The starting design was a helical minibinder of 70 residues, set against the strands and loops of a YdhG-like domain-containing protein from Alphaproteobacteria. All structures and binding outcomes described here are predictions, with no experimental measurements behind them.

Target sequence: MTKINNHDAYIAAAPEQFRAMLGRLRAQLSRALPDAKEVMKYNMPGFQIEDTIIAGYAAFSRQCGLYVDPGAIASHADEIASLKLKATKTGVTFSVSNPITDELVEKLAISSRSKKGF

Starting binder: MDEAIEKSAERLVHKAKKGTAGEVLMNISVVFDDFSDDEDVLREILRRLKEKNPKLGAIFEKNYEKFLAQ

Predicted starting complex, target first:
């Protein structure tokens, strides 16, 4: 079994319909977090500053998820709801039919960085 | 399906032993999002968690109730 060791391999293994969207998400996270490094933690791609994961993402069979600090989710709960996106305490899900915007990705990433002390 | 259920439960138990509280919560969210349309699957994962690690099962259940309320 081929081990998924990096973000490129992760995205290539994702359902074809999500690959472009995940590439955009990855690029926006990189722009929002210029001091972060790409990592793979527990089979999930993430962006890490020092020893702390600031943001991570995942592809599922029918949707994708962006995972950040719970405080970032809480601080943006009204905007997430206004965009008709579903949230958990640590994440927000989206799909091709109901995509997350670059602006919200940036806001969540920057907020997550701040909440985690960077 | 049974394989996916067991794999999800085992992954969460492993995280509860090795990870921080924040990492556990994130992994619970990932499971909810992975199976968001499959309530029966999520309930079976919960049942297995309660057997494997009752404390983790309680955390999962509390967050699942909030997830359903959306």
């Amino acid at each position: 079994m081929t081990k998924i060791n990096n973000h490129d391999a992760y995205i290539a293994a994702a359902p074809e319909q999500f690959r472009a969207m995940l590439g955009r998400l990855r690029a926006q996270l990189s722009r929002a977090l210029p001091d972060a490094k790409e990592v793979m933690k527990y089979n999930m791609p993430g962006f890490q500053i020092e020893d702390t994961i600031i943001a991570g993402y995942a592809a599922f069979s029918r949707q994708c998820g962006l995972y950040v600090d719970p405080g970032a989710i809480a601080s943006h709960a009204d905007e997430i709801a206004s965009l008709k996106l579903k949230a958990t305490k640590t994440g927000v899900t989206f799909s091709v039919s109901n995509p997350i915007t670059d602006e919200l990705v940036e806001k969540l990433a920057i907020s997550s960085r701040s909440k985690k002390g960077f | 399906m049974d394989e996916a259920i067991e794999k999800s439960a085992e992954r969460l138990v492993h995280k509860a032993k090795k990870g921080t509280a924040g990492e556990v919560l994130m992994n619970i969210s990932v499971v909810f999002d992975d199976f968001s349309d499959d309530e029966d699957v999520l309930r079976e994962i919960l049942r297995r968690l309660k057997e494997k690690n009752p404390k983790l099962g309680a955390i999962f259940e509390k967050n699942y109730e909030k997830f359903l309320a959306q």

Binder helix 2 lay at the centre of the interface, where Met26, Ser29, Val30, Asp33 and Asp34 covered a surface that included target Met44, Phe60, Tyr67 and Thr88. From helix 1, Lys15 reached target Tyr42. Near the binder's C-terminus, Lys66, Phe67 and Gln70 met the target loop running from Lys86 to Thr90. Each variant was made from, and compared with, the best design so far, called the template.

The M26L variant showed reduced predicted binding to the target. Binder Met26 had rested against target Met44 and Tyr67, whereas the leucine variant could not be placed reliably. A flexible, unbranched side chain may fit this surface better, and methionine was retained.

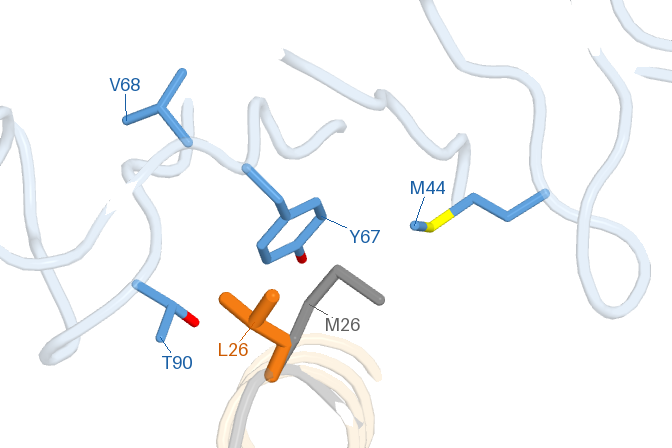
M26L overlaid on the template's pose, with the old side chain in gray, the new one in orange, and target Met44, Tyr67, Val68 and Thr90 in blue. Dashes in these pictures mark polar contacts in a single prediction; the text goes by what most predictions agree on, which may be fewer bonds.

Computed affinity for the target improved after D34Q, and this variant became the template. Both aspartate and glutamine lay against target Phe60, so the contacts alone did not explain the gain. A neutral amide is plausibly easier than a carboxylate to shield from water beside an aromatic ring, and glutamine also suits a helix better.

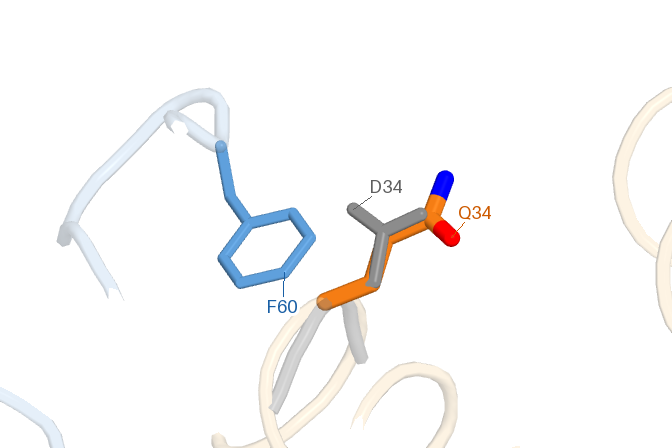
D34Q beside target Phe60.

The mutation V30P was made, and the outcome was a large decline in predicted binding. Binder Val30 had touched target Phe60 and Tyr67; with proline, no dependable binding arrangement emerged. Proline lacks a backbone amide hydrogen and probably distorted helix 2. Valine stayed.

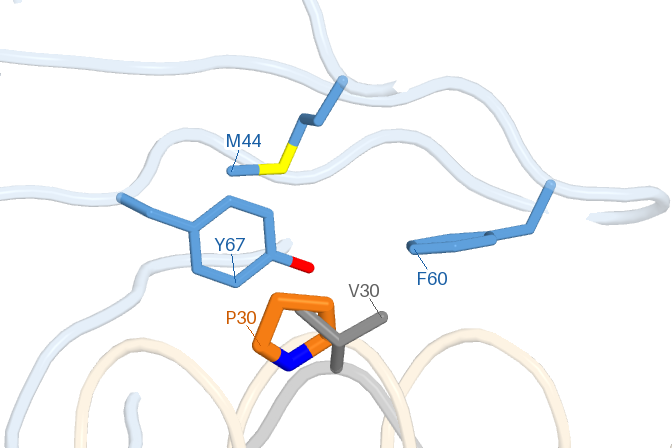
V30P with target Met44, Phe60 and Tyr67.

With Q70D, the modelled complex seemed more loosely bound, and the mutation was dropped. The binder's terminal glutamine had leaned on target Lys86 and hydrogen-bonded to the backbone of Ala87, but the shorter aspartate held no lasting contact. Binder Phe67 also lost target Lys86. New contacts from binder Asn63 to target Lys89 and binder Tyr64 to target Thr88 apparently did not compensate.

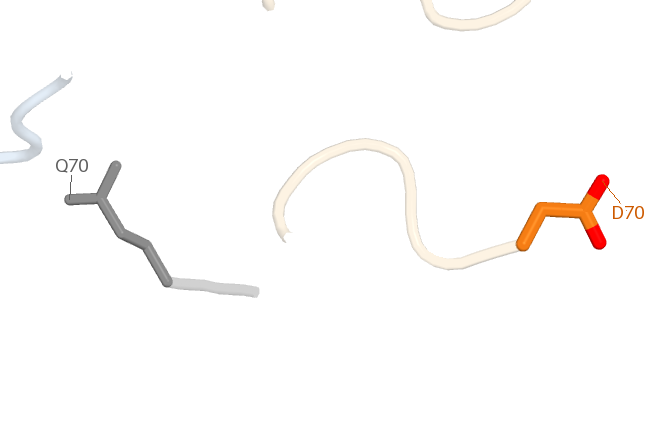
Q70D, with the earlier binder overlaid on the new pose and no target residue near enough to draw.

The E23D variant showed essentially unchanged predicted binding and was not kept. On helix 2, Glu23 had only grazed target Tyr42, so aspartate's lack of a stable contact probably cost little. A salt bridge appeared between binder Asp38 and target Arg62 without evident net benefit.

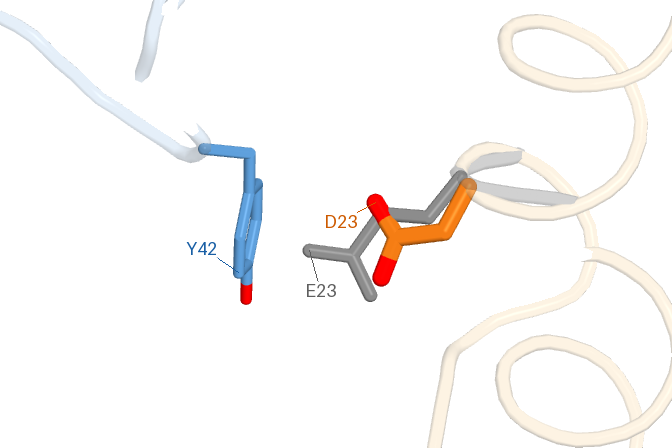
E23D near target Tyr42.

Expected affinity fell after F67G. The phenylalanine on helix 4 had covered target Lys86 and Thr88, and glycine maintained neither contact. Lost nonpolar surface and a more flexible helix could both have contributed, and the template kept Phe67.

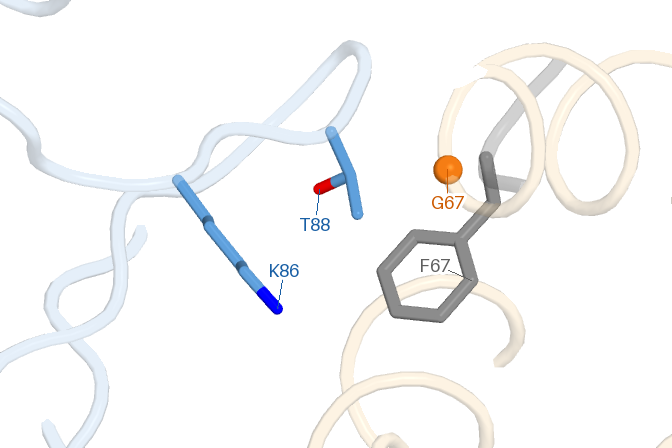
F67G with target Lys86 and Thr88.

Introducing Q34T brought a steep decline in computed binding. Glutamine had lain against target Phe60, while the threonine variant's placement was uncertain. Threonine is shorter and branches at its beta carbon, which may have compromised both reach and helix stability. Gln34 remained.

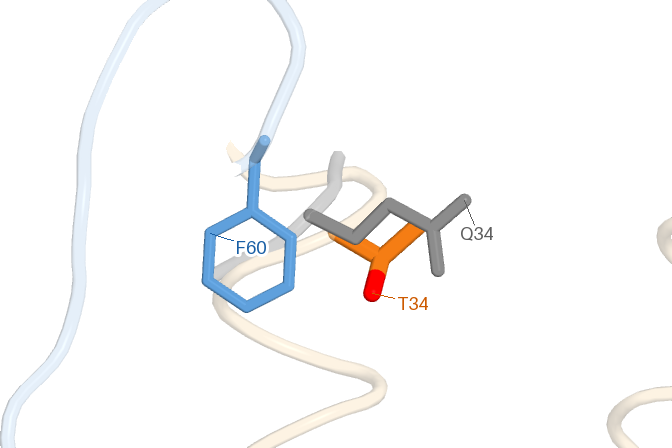
Q34T beside target Phe60.

With M26L+Q34I+F67E, the predicted complex seemed far more loosely bound, and the set was discarded. The original side chains had engaged target Met44 and Tyr67, Phe60, and Lys86 and Thr88, respectively; the variant had no trustworthy pose. M26L had already been unfavorable alone, but the shares of the three mutations could not be separated.

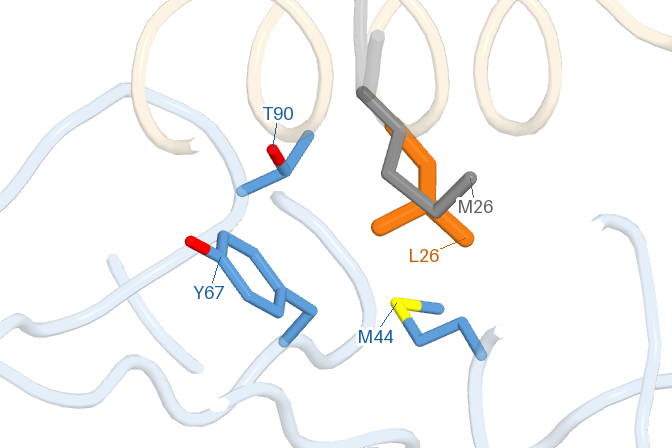
M26L from the triple variant, with target Met44, Tyr67 and Thr90.

The Q70Y variant showed weaker predicted binding and was set aside. Like aspartate, tyrosine failed to preserve the contacts with target Lys86 and the Ala87 backbone, and binder Phe67 again parted from Lys86. Similar results from such different side chains suggested that glutamine's length and amide group suited this site.

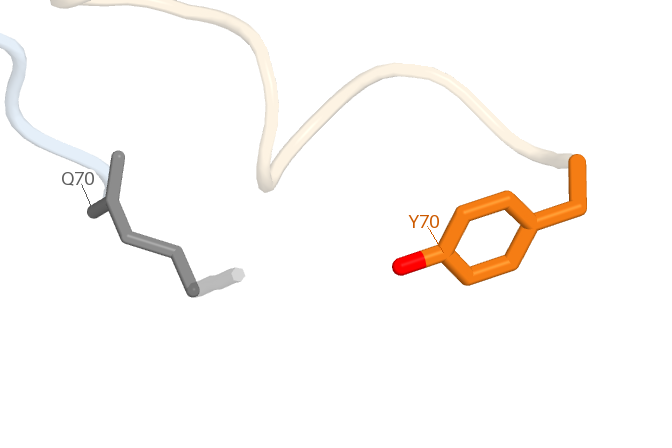
Q70Y, with the earlier binder superimposed on the new pose and no target residue within drawing range.

Modelled affinity rose after K66E, which was carried forward. Lys66 on helix 4 had placed a positive charge close to target Lys89, whereas glutamate formed a salt bridge with it. Exchanging repulsion for attraction was the likely source of the gain.

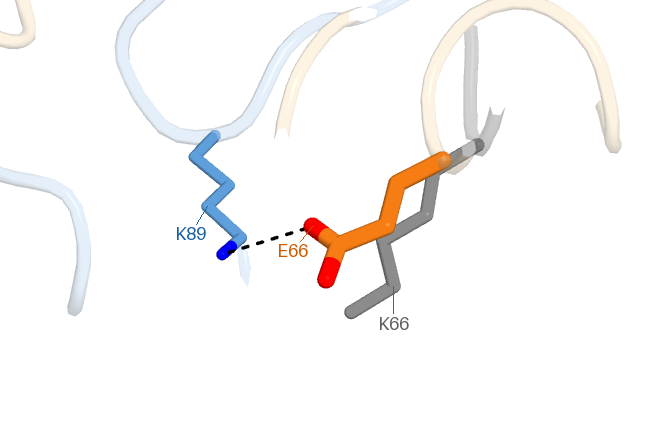
K66E beside target Lys89.

The mutation S29N left predicted binding about the same. Binder Ser29 had fitted against target Tyr67 and Thr88 and hydrogen-bonded to Thr88 and Thr90. Asparagine kept only the packing against Thr88 and the bond to Thr90, while binder Met26 gained a contact with Thr90. Another small polar residue thus seemed acceptable, although serine stayed in the template.

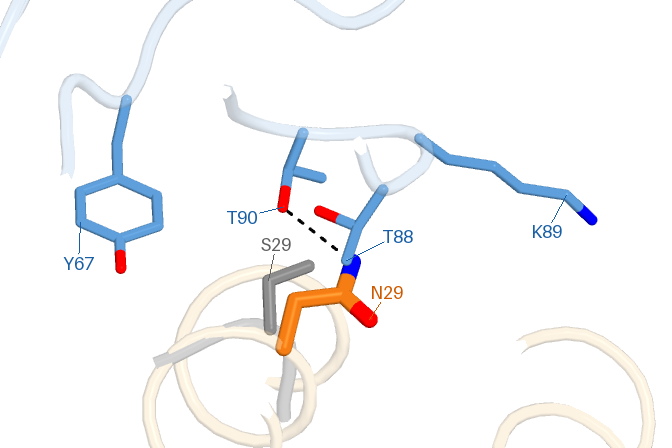
S29N among target Tyr67, Thr88, Lys89 and Thr90.

With R11N+L25N+Q34M, the computed complex seemed much more loosely bound, and none of the three was kept. Binder position 11 lost its faint contact with target Tyr42, position 25 went from brushing target Thr90 to resting on Lys89, and Met34 still met target Phe60. These modest shifts did not explain so large a decline, and no mutation could be singled out.

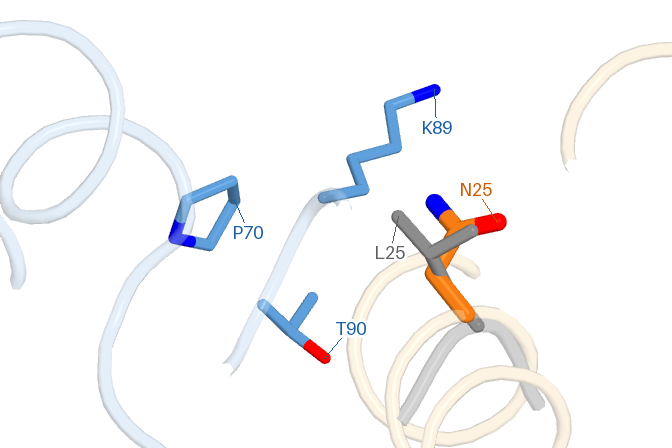
L25N from the triple variant, with target Pro70, Lys89 and Thr90.

The S29L variant showed greatly reduced predicted binding, so serine again remained. Leucine touched target Thr88, Lys89 and Thr90 but made none of serine's hydrogen bonds, and binder Gln70 lost its bond to the target Ala87 backbone. Since asparagine had been tolerated, the threonine hydroxyls probably needed a polar partner here.

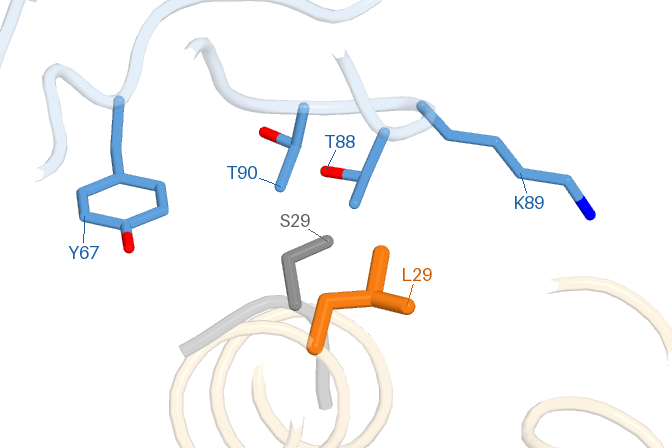
S29L among target Tyr67, Thr88, Lys89 and Thr90.

Predicted affinity improved greatly after F32I, giving a new template. Phenylalanine on helix 2 had scarcely reached target Thr88, whereas isoleucine settled against it. Binder Ser29 gained a hydrogen bond to the target Thr90 backbone and binder Gln70 packed against target Ala87, although binder Phe67 lost target Lys86. The smaller side chain may have let the helix seat more closely against this loop.

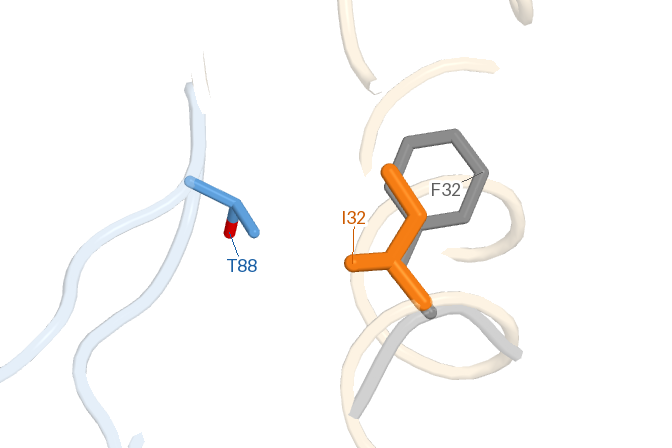
F32I beside target Thr88.

The mutations R11F+K15V+N27F were made together, and computed binding improved. Binder Arg11 and Asn27 had lacked stable target contacts; now Phe11 met target Tyr42, and Phe27 met both Tyr42 and Met44. Val15 kept lysine's contact with Tyr42. That tyrosine also gained packing from binder His14 and a hydrogen bond from the binder's Gly19 backbone. Binder Glu23 formed a salt bridge with target Lys41, while Gln70 lost its packing against target Ala87. Enclosing the tyrosine in nonpolar groups probably helped, though no single mutation could be credited. All three entered the template.

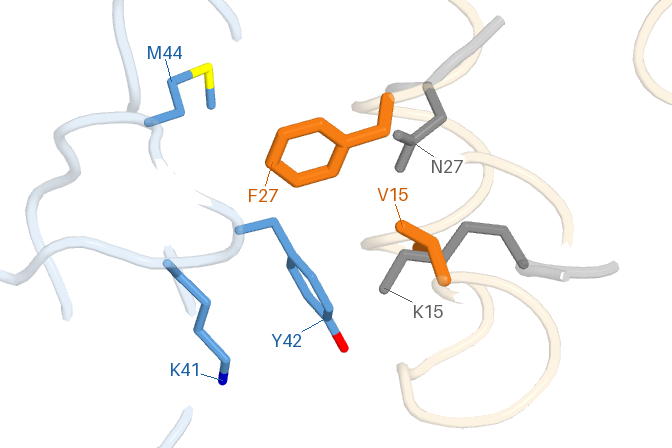
N27F and K15V with target Lys41, Tyr42 and Met44.

With D33F, the modelled complex seemed more loosely bound, and aspartate was retained. Phenylalanine preserved the packing against target Phe60, Tyr67 and Thr93 and the backbone bond to Gln63, and also reached Gly65, Thr88, Gly91 and Val92. Elsewhere, the binder's Leu25 backbone bonded to target Thr90, and Phe67 regained target Lys86. However, the hydrogen bonds from binder Asp33 to target Tyr67 and binder Ser29 to the target Thr90 backbone disappeared. Those bonds may have mattered more than the broader contact.

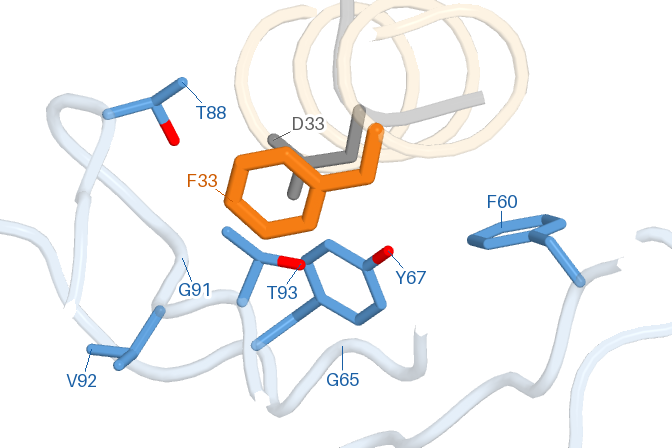
D33F with target Phe60, Gly65, Tyr67, Thr88, Gly91, Val92 and Thr93.

The best design overall carried R11F+K15V+N27F+F32I+D34Q+K66E. It was predicted to bind far better than the start, and its interface was modelled with confidence.

Final binder: MDEAIEKSAEFLVHVAKKGTAGEVLMFISVVIDQFSDDEDVLREILRRLKEKNPKLGAIFEKNYEEFLAQ

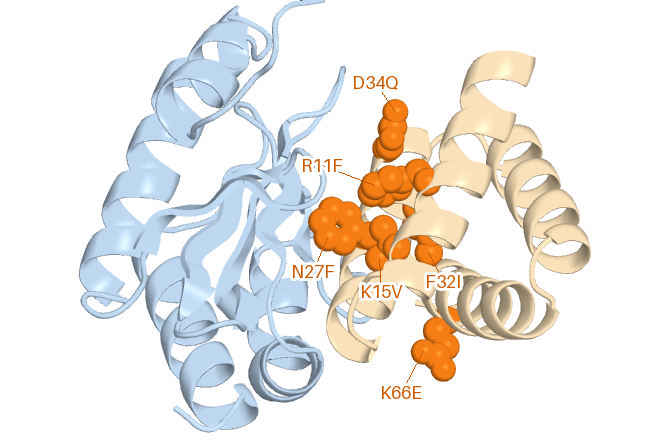
The final complex, with the target in pale blue, the binder in pale orange, and side chains that differ from the start as orange spheres.

For this target, the predictions favored an intact helix 2 presenting Met26, Val30 and Gln34 to the nonpolar surface around target Met44, Phe60 and Tyr67, with a compact hydrophobic residue, Ile32, against target Thr88. Within that face they favored hydrogen-bonding side chains: serine or asparagine at binder position 29 and aspartate at 33. On one flank, binder Phe11, Val15 and Phe27 were preferred as a group around target Tyr42. On the other, the preferences were an acid at binder position 66 opposite target Lys89, phenylalanine at 67 against target Thr88, and glutamine at 70 for the target Ala87 backbone. The predictions argued against leucine at binder positions 26 and 29, proline at 30, phenylalanine at 32 and 33, threonine at 34, a positive charge at 66, glycine at 67, and aspartate or tyrosine at 70.